# Editing a minibinder against a YCII-related domain-containing protein

The target is a YCII-related domain-containing protein from Actinomycetes.

Target sequence: MKYMLLIRPDVDFDGPVPPDMLAATEAWVREMTERGVRLHGDAIRPADEGTGVSRRQGKVITTDGPYAEAKEQMGGYDMIECRDLDEAIEIASKHPVAQIGMVEIRPVWDLTQ

Starting binder: MSEEEEIDEVVDRILRLASDSPEYVEQARRARAHFFEALERGDPQLIGLALAAAYFLEAQVRRKRR

In silico complex, binder last:
């Protein structure tokens, strides 16, 4: 079962990010890759560098900045493949950003034939 | 712009915005140190994580000053 983890650190978190967060994130990436459940992932650039693209009545419209409220912006993503949602929750609960925000789990359609 | 120039620019912005906050100043310096450790190890994913952490710290500082 595939899930996308949406890594959402909370800018309203009271205080600066603890100094060991990067090392903990590196350790999580290494552990989940070695475990075979993490397929790939990347950090995502700041939301204010984002561009929205839509099309209305055949006209392409672009917008600058985040589509969603900045508090709920993504800082990164990880694609995982595991047994079920219970395992996905266990994997996500170990991610260091869960301590200073939220790791959102989104099941991915498996439409392969 | 190189990732080295980019981390220096982000940290400089943090230091300008939060020079009166020793905790943020220390965290900005640590973020830079972590970036250069990642660069020396040649780990692209760790470099990206270090940059992302620096940008998040800047966002916290800007949110605090509103």
């Amino acid at each position: 079962m595939k899930y996308m983890l949406l890594i959402r650190p909370d800018v309203d978190f009271d205080g600066p990010v603890p100094p060991d967060m990067l090392a903990a994130t590196e350790a999580w990436v290494r552990e989940m890759t070695e475990r075979g459940v993490r397929l790939h992932g990347d950090a995502i650039r700041p939301a204010d560098e984002g561009t929205g693209v839509s099309r209305r009545q055949g006209k392409v419209i672009t917008t600058d900045g985040p589509y969603a409220e900045a508090k709920e912006q993504m800082g990164g993503y990880d694609m995982i493949e595991c047994r079920d949602l219970d395992e996905a929750i266990e994997i996500a609960s170990k991610h260091p950003v869960a301590q200073i925000g939220m790791v959102e789990i989104r099941p991915v359609w498996d439409l392969t034939q | 712009m190189s990732e080295e120039e980019e981390i220096d620019e982000v940290v400089d912005r943090i230091l300008r915005l939060a020079s009166d906050s020793p905790e943020y100043v220390e965290q900005a310096r640590r973020a830079r140190a972590h970036f250069f450790e990642a660069l020396e190890r040649g780990d692209p994913q760790l470099i990206g994580l270090a940059l992302a952490a620096a940008y998040f710290l800047e966002a916290q500082v800007r949110r605090k000053r509103r």

Every structure and outcome here is a computed prediction, not a laboratory measurement.

## Variant 1

Do E6Y and Q27L make this a weaker binder?

Prediction: Yes, weaker, so the starting design remains the parent. Binder Glu6 (helix 1) had a salt bridge to target Arg45, and Gln27 (helix 2) hydrogen-bonded to target Val17's backbone. Losing these polar links may matter, but the variant cannot be placed reliably.

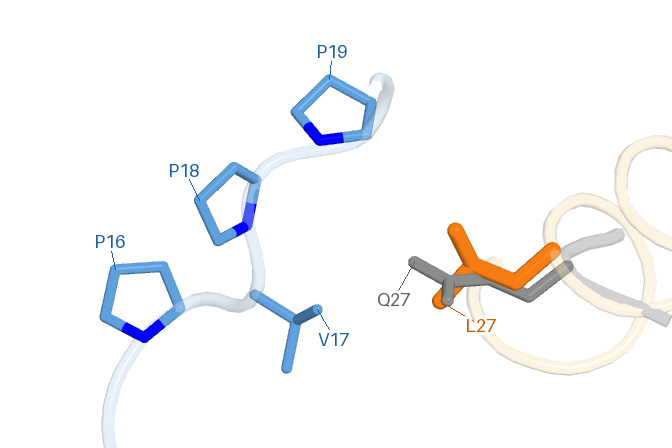
Q27L near target Pro16 and Val17, with the old side chain gray, the new orange and target residues blue. Only one of the repeated predictions is pictured each time, with dashes for its possible hydrogen bonds; the discussion ignores those that don't recur across predictions.

## Variant 2

Is R30L/D43S/A50P predicted to improve on the parent?

Prediction: No, it is roughly equal and is not kept. Leu30 only grazes target Pro19, where arginine rested. Ser43, in a binder loop, removes a negative charge near target Glu26, while Pro50, like alanine, skims target Leu22. Charge relief may offset lost packing.

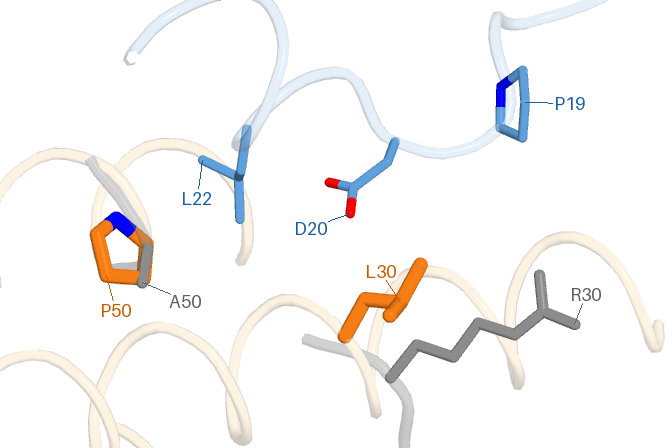
R30L and A50P near target Pro19, Asp20 and Leu22.

## Variant 3

Is H34L/R41K/F56R expected to bind worse than the parent?

Prediction: Yes, far worse, and it is dropped. In the parent, His34 meets target Leu22, Arg41 pairs with target Glu26, and Phe56 (helix 3) nestles among target Pro9, Val11, Val17 and Ile100. Arginine plausibly suits that nonpolar patch poorly, though no dependable placement emerges to check this.

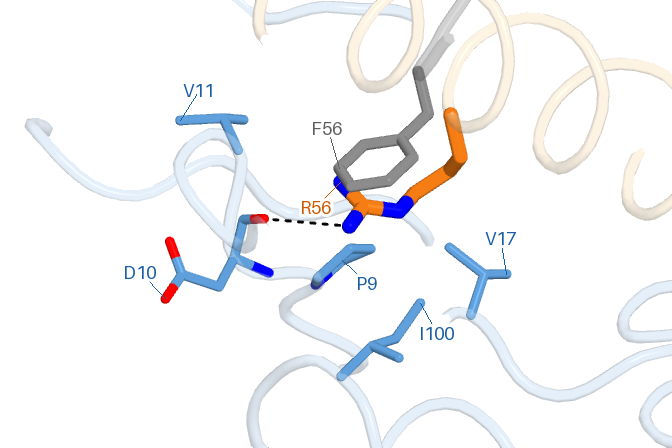
F56R near target Pro9, Val11, Val17 and Ile100.

## Variant 4

Is E23Q/L49Q/Y55M predicted to bind more tightly?

Prediction: No, more weakly, so the parent stays. Binder Glu23, Leu49 and Tyr55 lay against target Pro16, Thr25 and Pro46, respectively. Polar glutamine and ringless methionine may cover the latter two less well, but the new arrangement is too uncertain to tell.

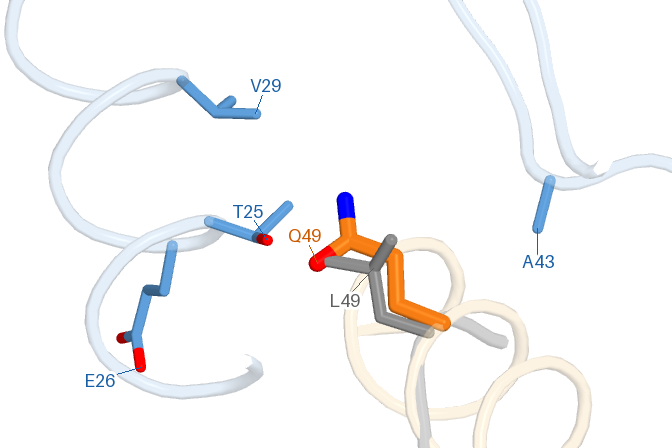
L49Q near target Thr25, Val29 and Ala43.

## Variant 5

What is A53F likely to do to binding?

Prediction: Likely enhance it, and this becomes the parent. Ala53 in helix 3 had no lasting contact, whereas phenylalanine reaches target Met21 and Leu22. The ring probably fills a hydrophobic gap, and the gain comes despite the binder losing its contacts with target Pro16.

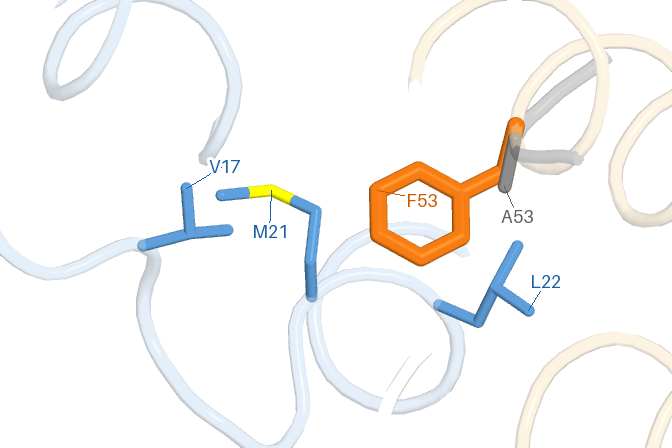
A53F near target Val17, Met21 and Leu22.

## Variant 6

Do Q45H and R63D weaken predicted binding?

Prediction: Yes, and both are discarded. His45 in helix 3 loses glutamine's hydrogen bond to target Gly41's backbone. Asp63 touches target Val11 but replaces arginine's salt bridge to target Asp12 with two neighboring negative charges. Either change could be costly.

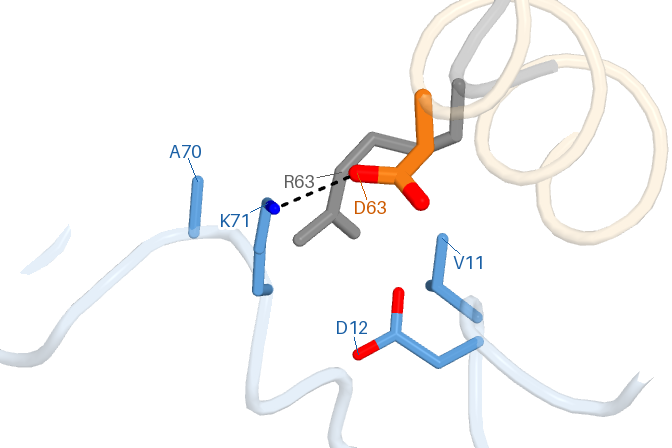
R63D near target Val11 and Asp12.

## Variant 7

Is L49W/A50S predicted to be an improvement?

Prediction: No, it is about level, and the parent stays. Trp49 keeps leucine's contact with target Thr25 and reaches target Ile7, Ala43 and Gly76, while Ser50 still just brushes target Leu22. A large ring evidently fits, but the extra contacts bring no clear gain.

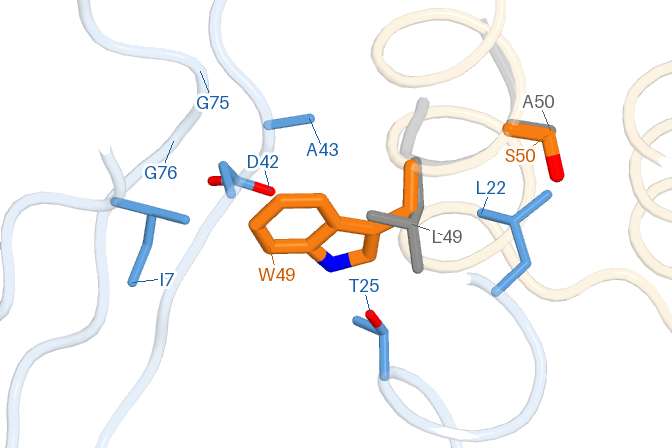
L49W and A50S near target Ile7, Leu22, Thr25 and Ala43.

## Variant 8

Is Y24R/H34F/K64R expected to bind worse?

Prediction: No, better, and all three edits carry forward. Phe34 keeps histidine's contact with target Leu22 and trades target Ala23 for Glu26. Arg64 hydrogen-bonds to target Phe13's backbone, which lysine did not. Binder position 24 has no persistent contact either way. The more hydrophobic ring and the new bond may both help.

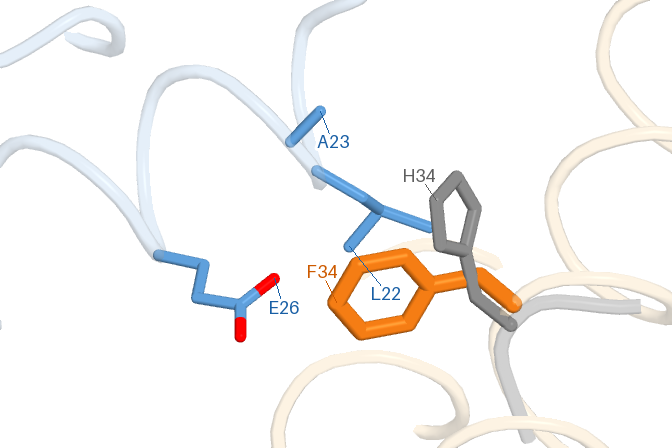
H34F near target Leu22, Ala23 and Glu26.

## Variant 9

Is F34R/Q45V predicted to bind more tightly?

Prediction: No, far more weakly, and it is dropped. Arg34 gains a salt bridge to target Asp20 and still meets target Leu22, but leaves target Glu26. Nonpolar Val45 loses glutamine's hydrogen bonds to target Gly41 and Asp42. The new bridge apparently cannot cover these losses.

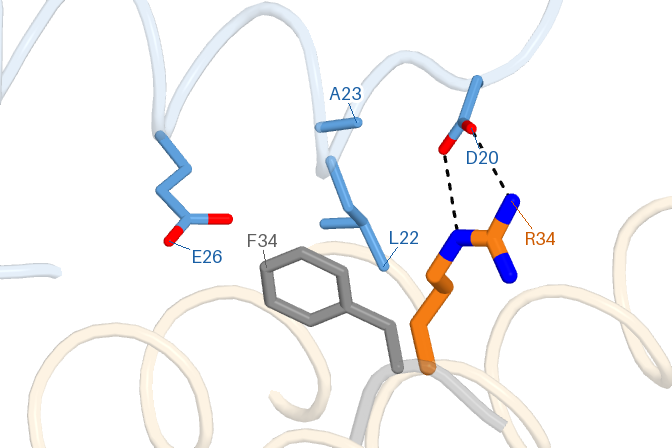
F34R near target Asp20, Leu22 and Glu26.

## Variant 10

What are R30E, L49P and A52V likely to do to binding?

Prediction: Likely diminish it, so none is kept. Glu30 loses arginine's packing and backbone hydrogen bond at target Pro19. Pro49 only grazes target Leu22 and Thr25, which leucine covered. Val52 sits closer against target Gly75 than alanine did, seemingly too little compensation.

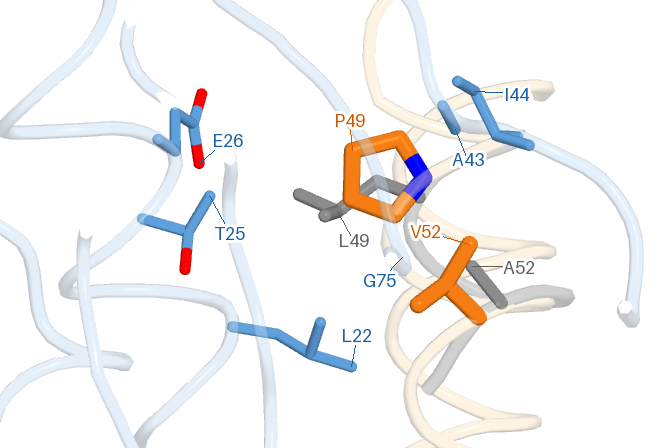
L49P and A52V near target Leu22, Thr25 and Gly75.

## Variant 11

Do Q45E and L46M make this a weaker binder?

Prediction: No, a stronger one, and it becomes the parent. Glu45 exchanges glutamine's hydrogen bonds for a salt bridge to target Arg38, despite the nearby negative charge of target Asp78. Met46 lies against target Glu26, as leucine did. The bridge is a plausible cause, though neither edit is tested alone.

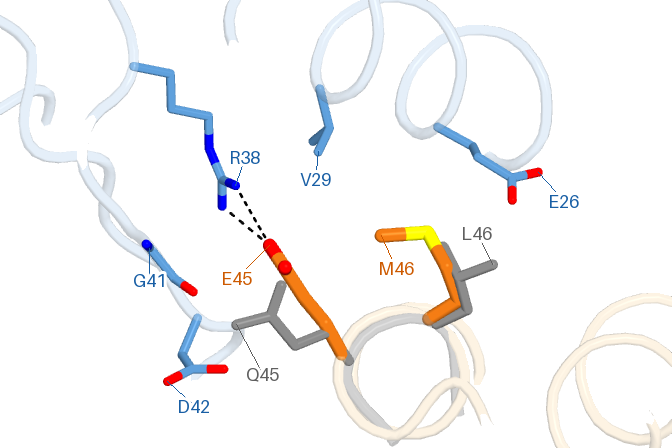
Q45E and L46M near target Glu26, Arg38 and Asp42.

## Variant 12

Is R24K/F34L/R63A predicted to improve on the parent?

Prediction: No, it is a large step backward and is discarded. Lys24, like arginine, skims target Val17. Leu34 holds target Leu22 but not Glu26, and Ala63 gives up the salt bridge to target Asp12 and most contact with target Val11. The two shortened side chains are the likelier causes.

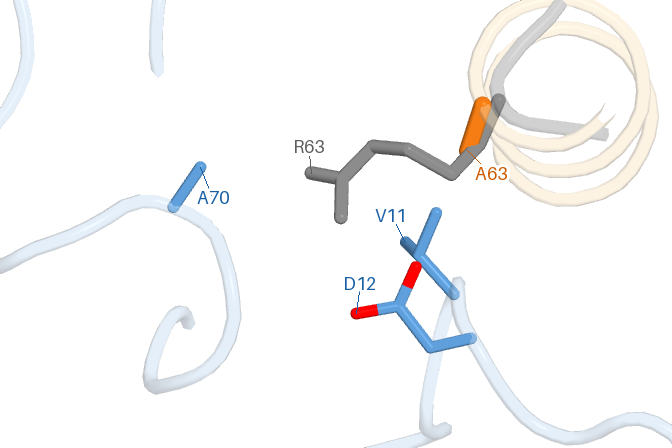
R63A near target Val11 and Asp12.

## Variant 13

Is E45Q/F53A/A59G expected to bind worse?

Prediction: Yes, so the parent stays. Gln45 regains its hydrogen bonds but loses the bridge to target Arg38. Ala53 meets target Leu22 without reaching Val17 or Met21, and Gly59 lacks the methyl group that rested on target Val11. The first two edits undo parts of earlier gains, consistent with the decline.

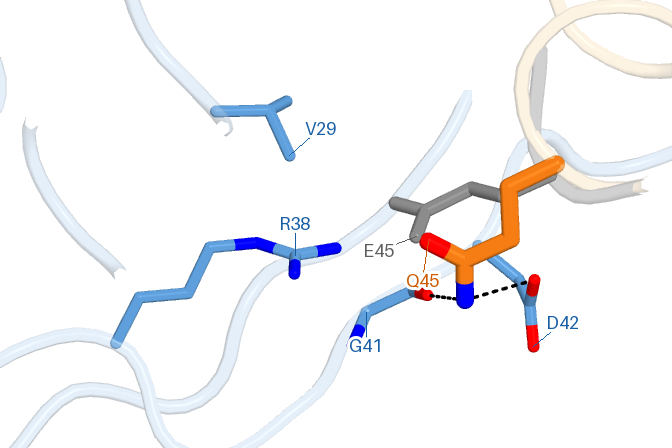
E45Q near target Arg38, Gly41 and Asp42.

## Variant 14

Is F34L/D43E predicted to bind more tightly?

Prediction: No, far more weakly, and it is dropped. Leu34 again loses target Glu26, while Glu43 keeps a negative charge beside that residue. Binder Gln60 also loses its hydrogen bond to target Phe13's backbone. Sharing F34L with variant 12 suggests that the ring matters, without isolating it.

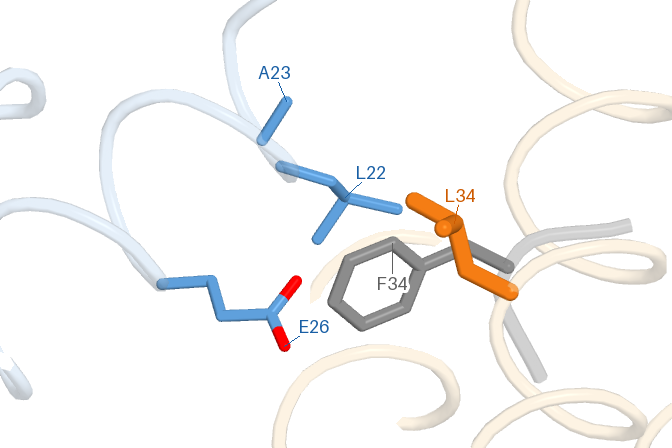
F34L near target Leu22, Ala23 and Glu26.

## Variant 15

What are E45D, Y55R and R64K likely to do to binding?

Prediction: Likely diminish it, so none is kept. The shorter Asp45 loses target Arg38 and sits near negatively charged target Asp42. Arg55 retains target Pro46 and pairs with target Glu49, but approaches positively charged target Arg45. Lys64 loses the bond to target Phe13. Matching charge alone seems insufficient at binder positions 45 and 64.

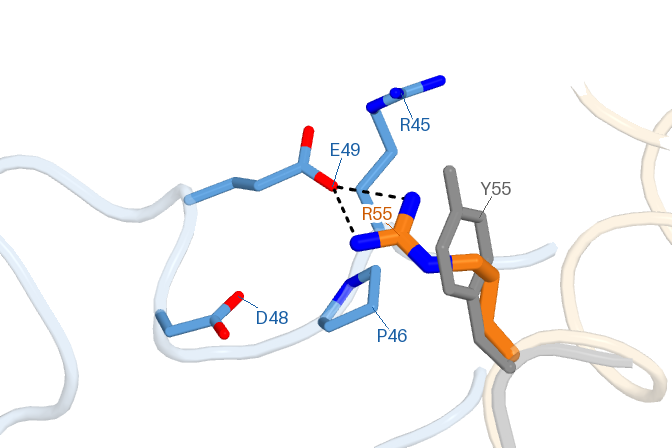
Y55R near target Arg45, Pro46 and Glu49.

## Variant 16

Does F56K weaken predicted binding?

Prediction: Yes, greatly, and the parent stays. Phe56 lay against target Pro9, Asp10, Val11 and Ile100, whereas lysine keeps only Pro9. This single edit suggests that a flexible, charged chain cannot replace the ring on this largely nonpolar patch, in line with variant 3.

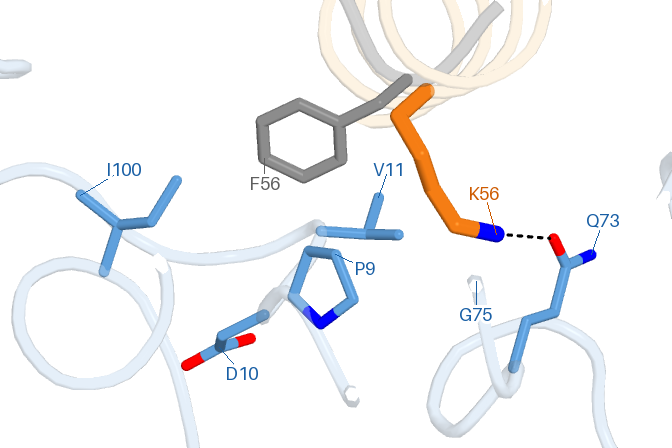
F56K near target Pro9, Asp10, Val11 and Ile100.

## The resulting design

Variant 11 is the best overall. It carries Y24R, H34F, Q45E, L46M, A53F and K64R, and is predicted to bind far better than the starting design, with a confidently modelled interface.

Final binder: MSEEEEIDEVVDRILRLASDSPERVEQARRARAFFFEALERGDPEMIGLALAFAYFLEAQVRRRRR

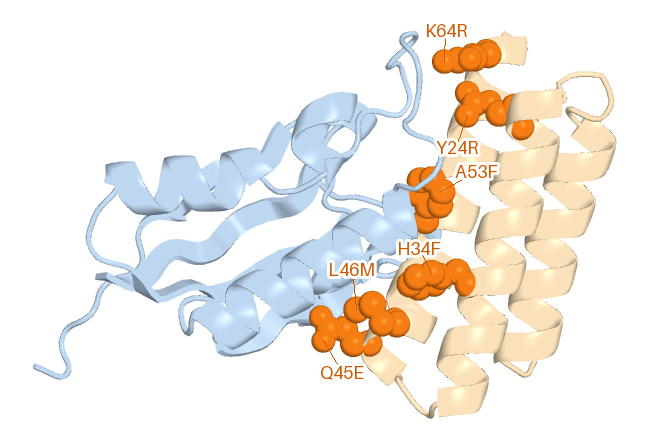
The final complex, with the target pale blue, the binder pale orange and side chains that differ from the start as orange spheres.

## What this target wants

The predictions favor aromatic rings on the target's nonpolar patches. Single edits support binder Phe56 against target Pro9, Val11 and Ile100, and binder Phe53 against target Val17, Met21 and Leu22. Combined edits point to binder Phe34 over target Leu22 and Glu26, and to leucine or tryptophan at binder position 49, against target Thr25.

Around these, the predictions favor long, charged side chains, though none is tested alone: binder Glu45 for target Arg38, binder Arg63 for target Asp12, and binder Arg64 for target Phe13's backbone. Binder Glu6 and Arg41 also keep their salt bridges to target Arg45 and Glu26.

They argue against a positive charge at binder position 56, alanine at 53 and, less certainly, leucine or arginine at 34 and short side chains at 45 or 63. Extra contacts or a new salt bridge do not by themselves ensure better predicted binding.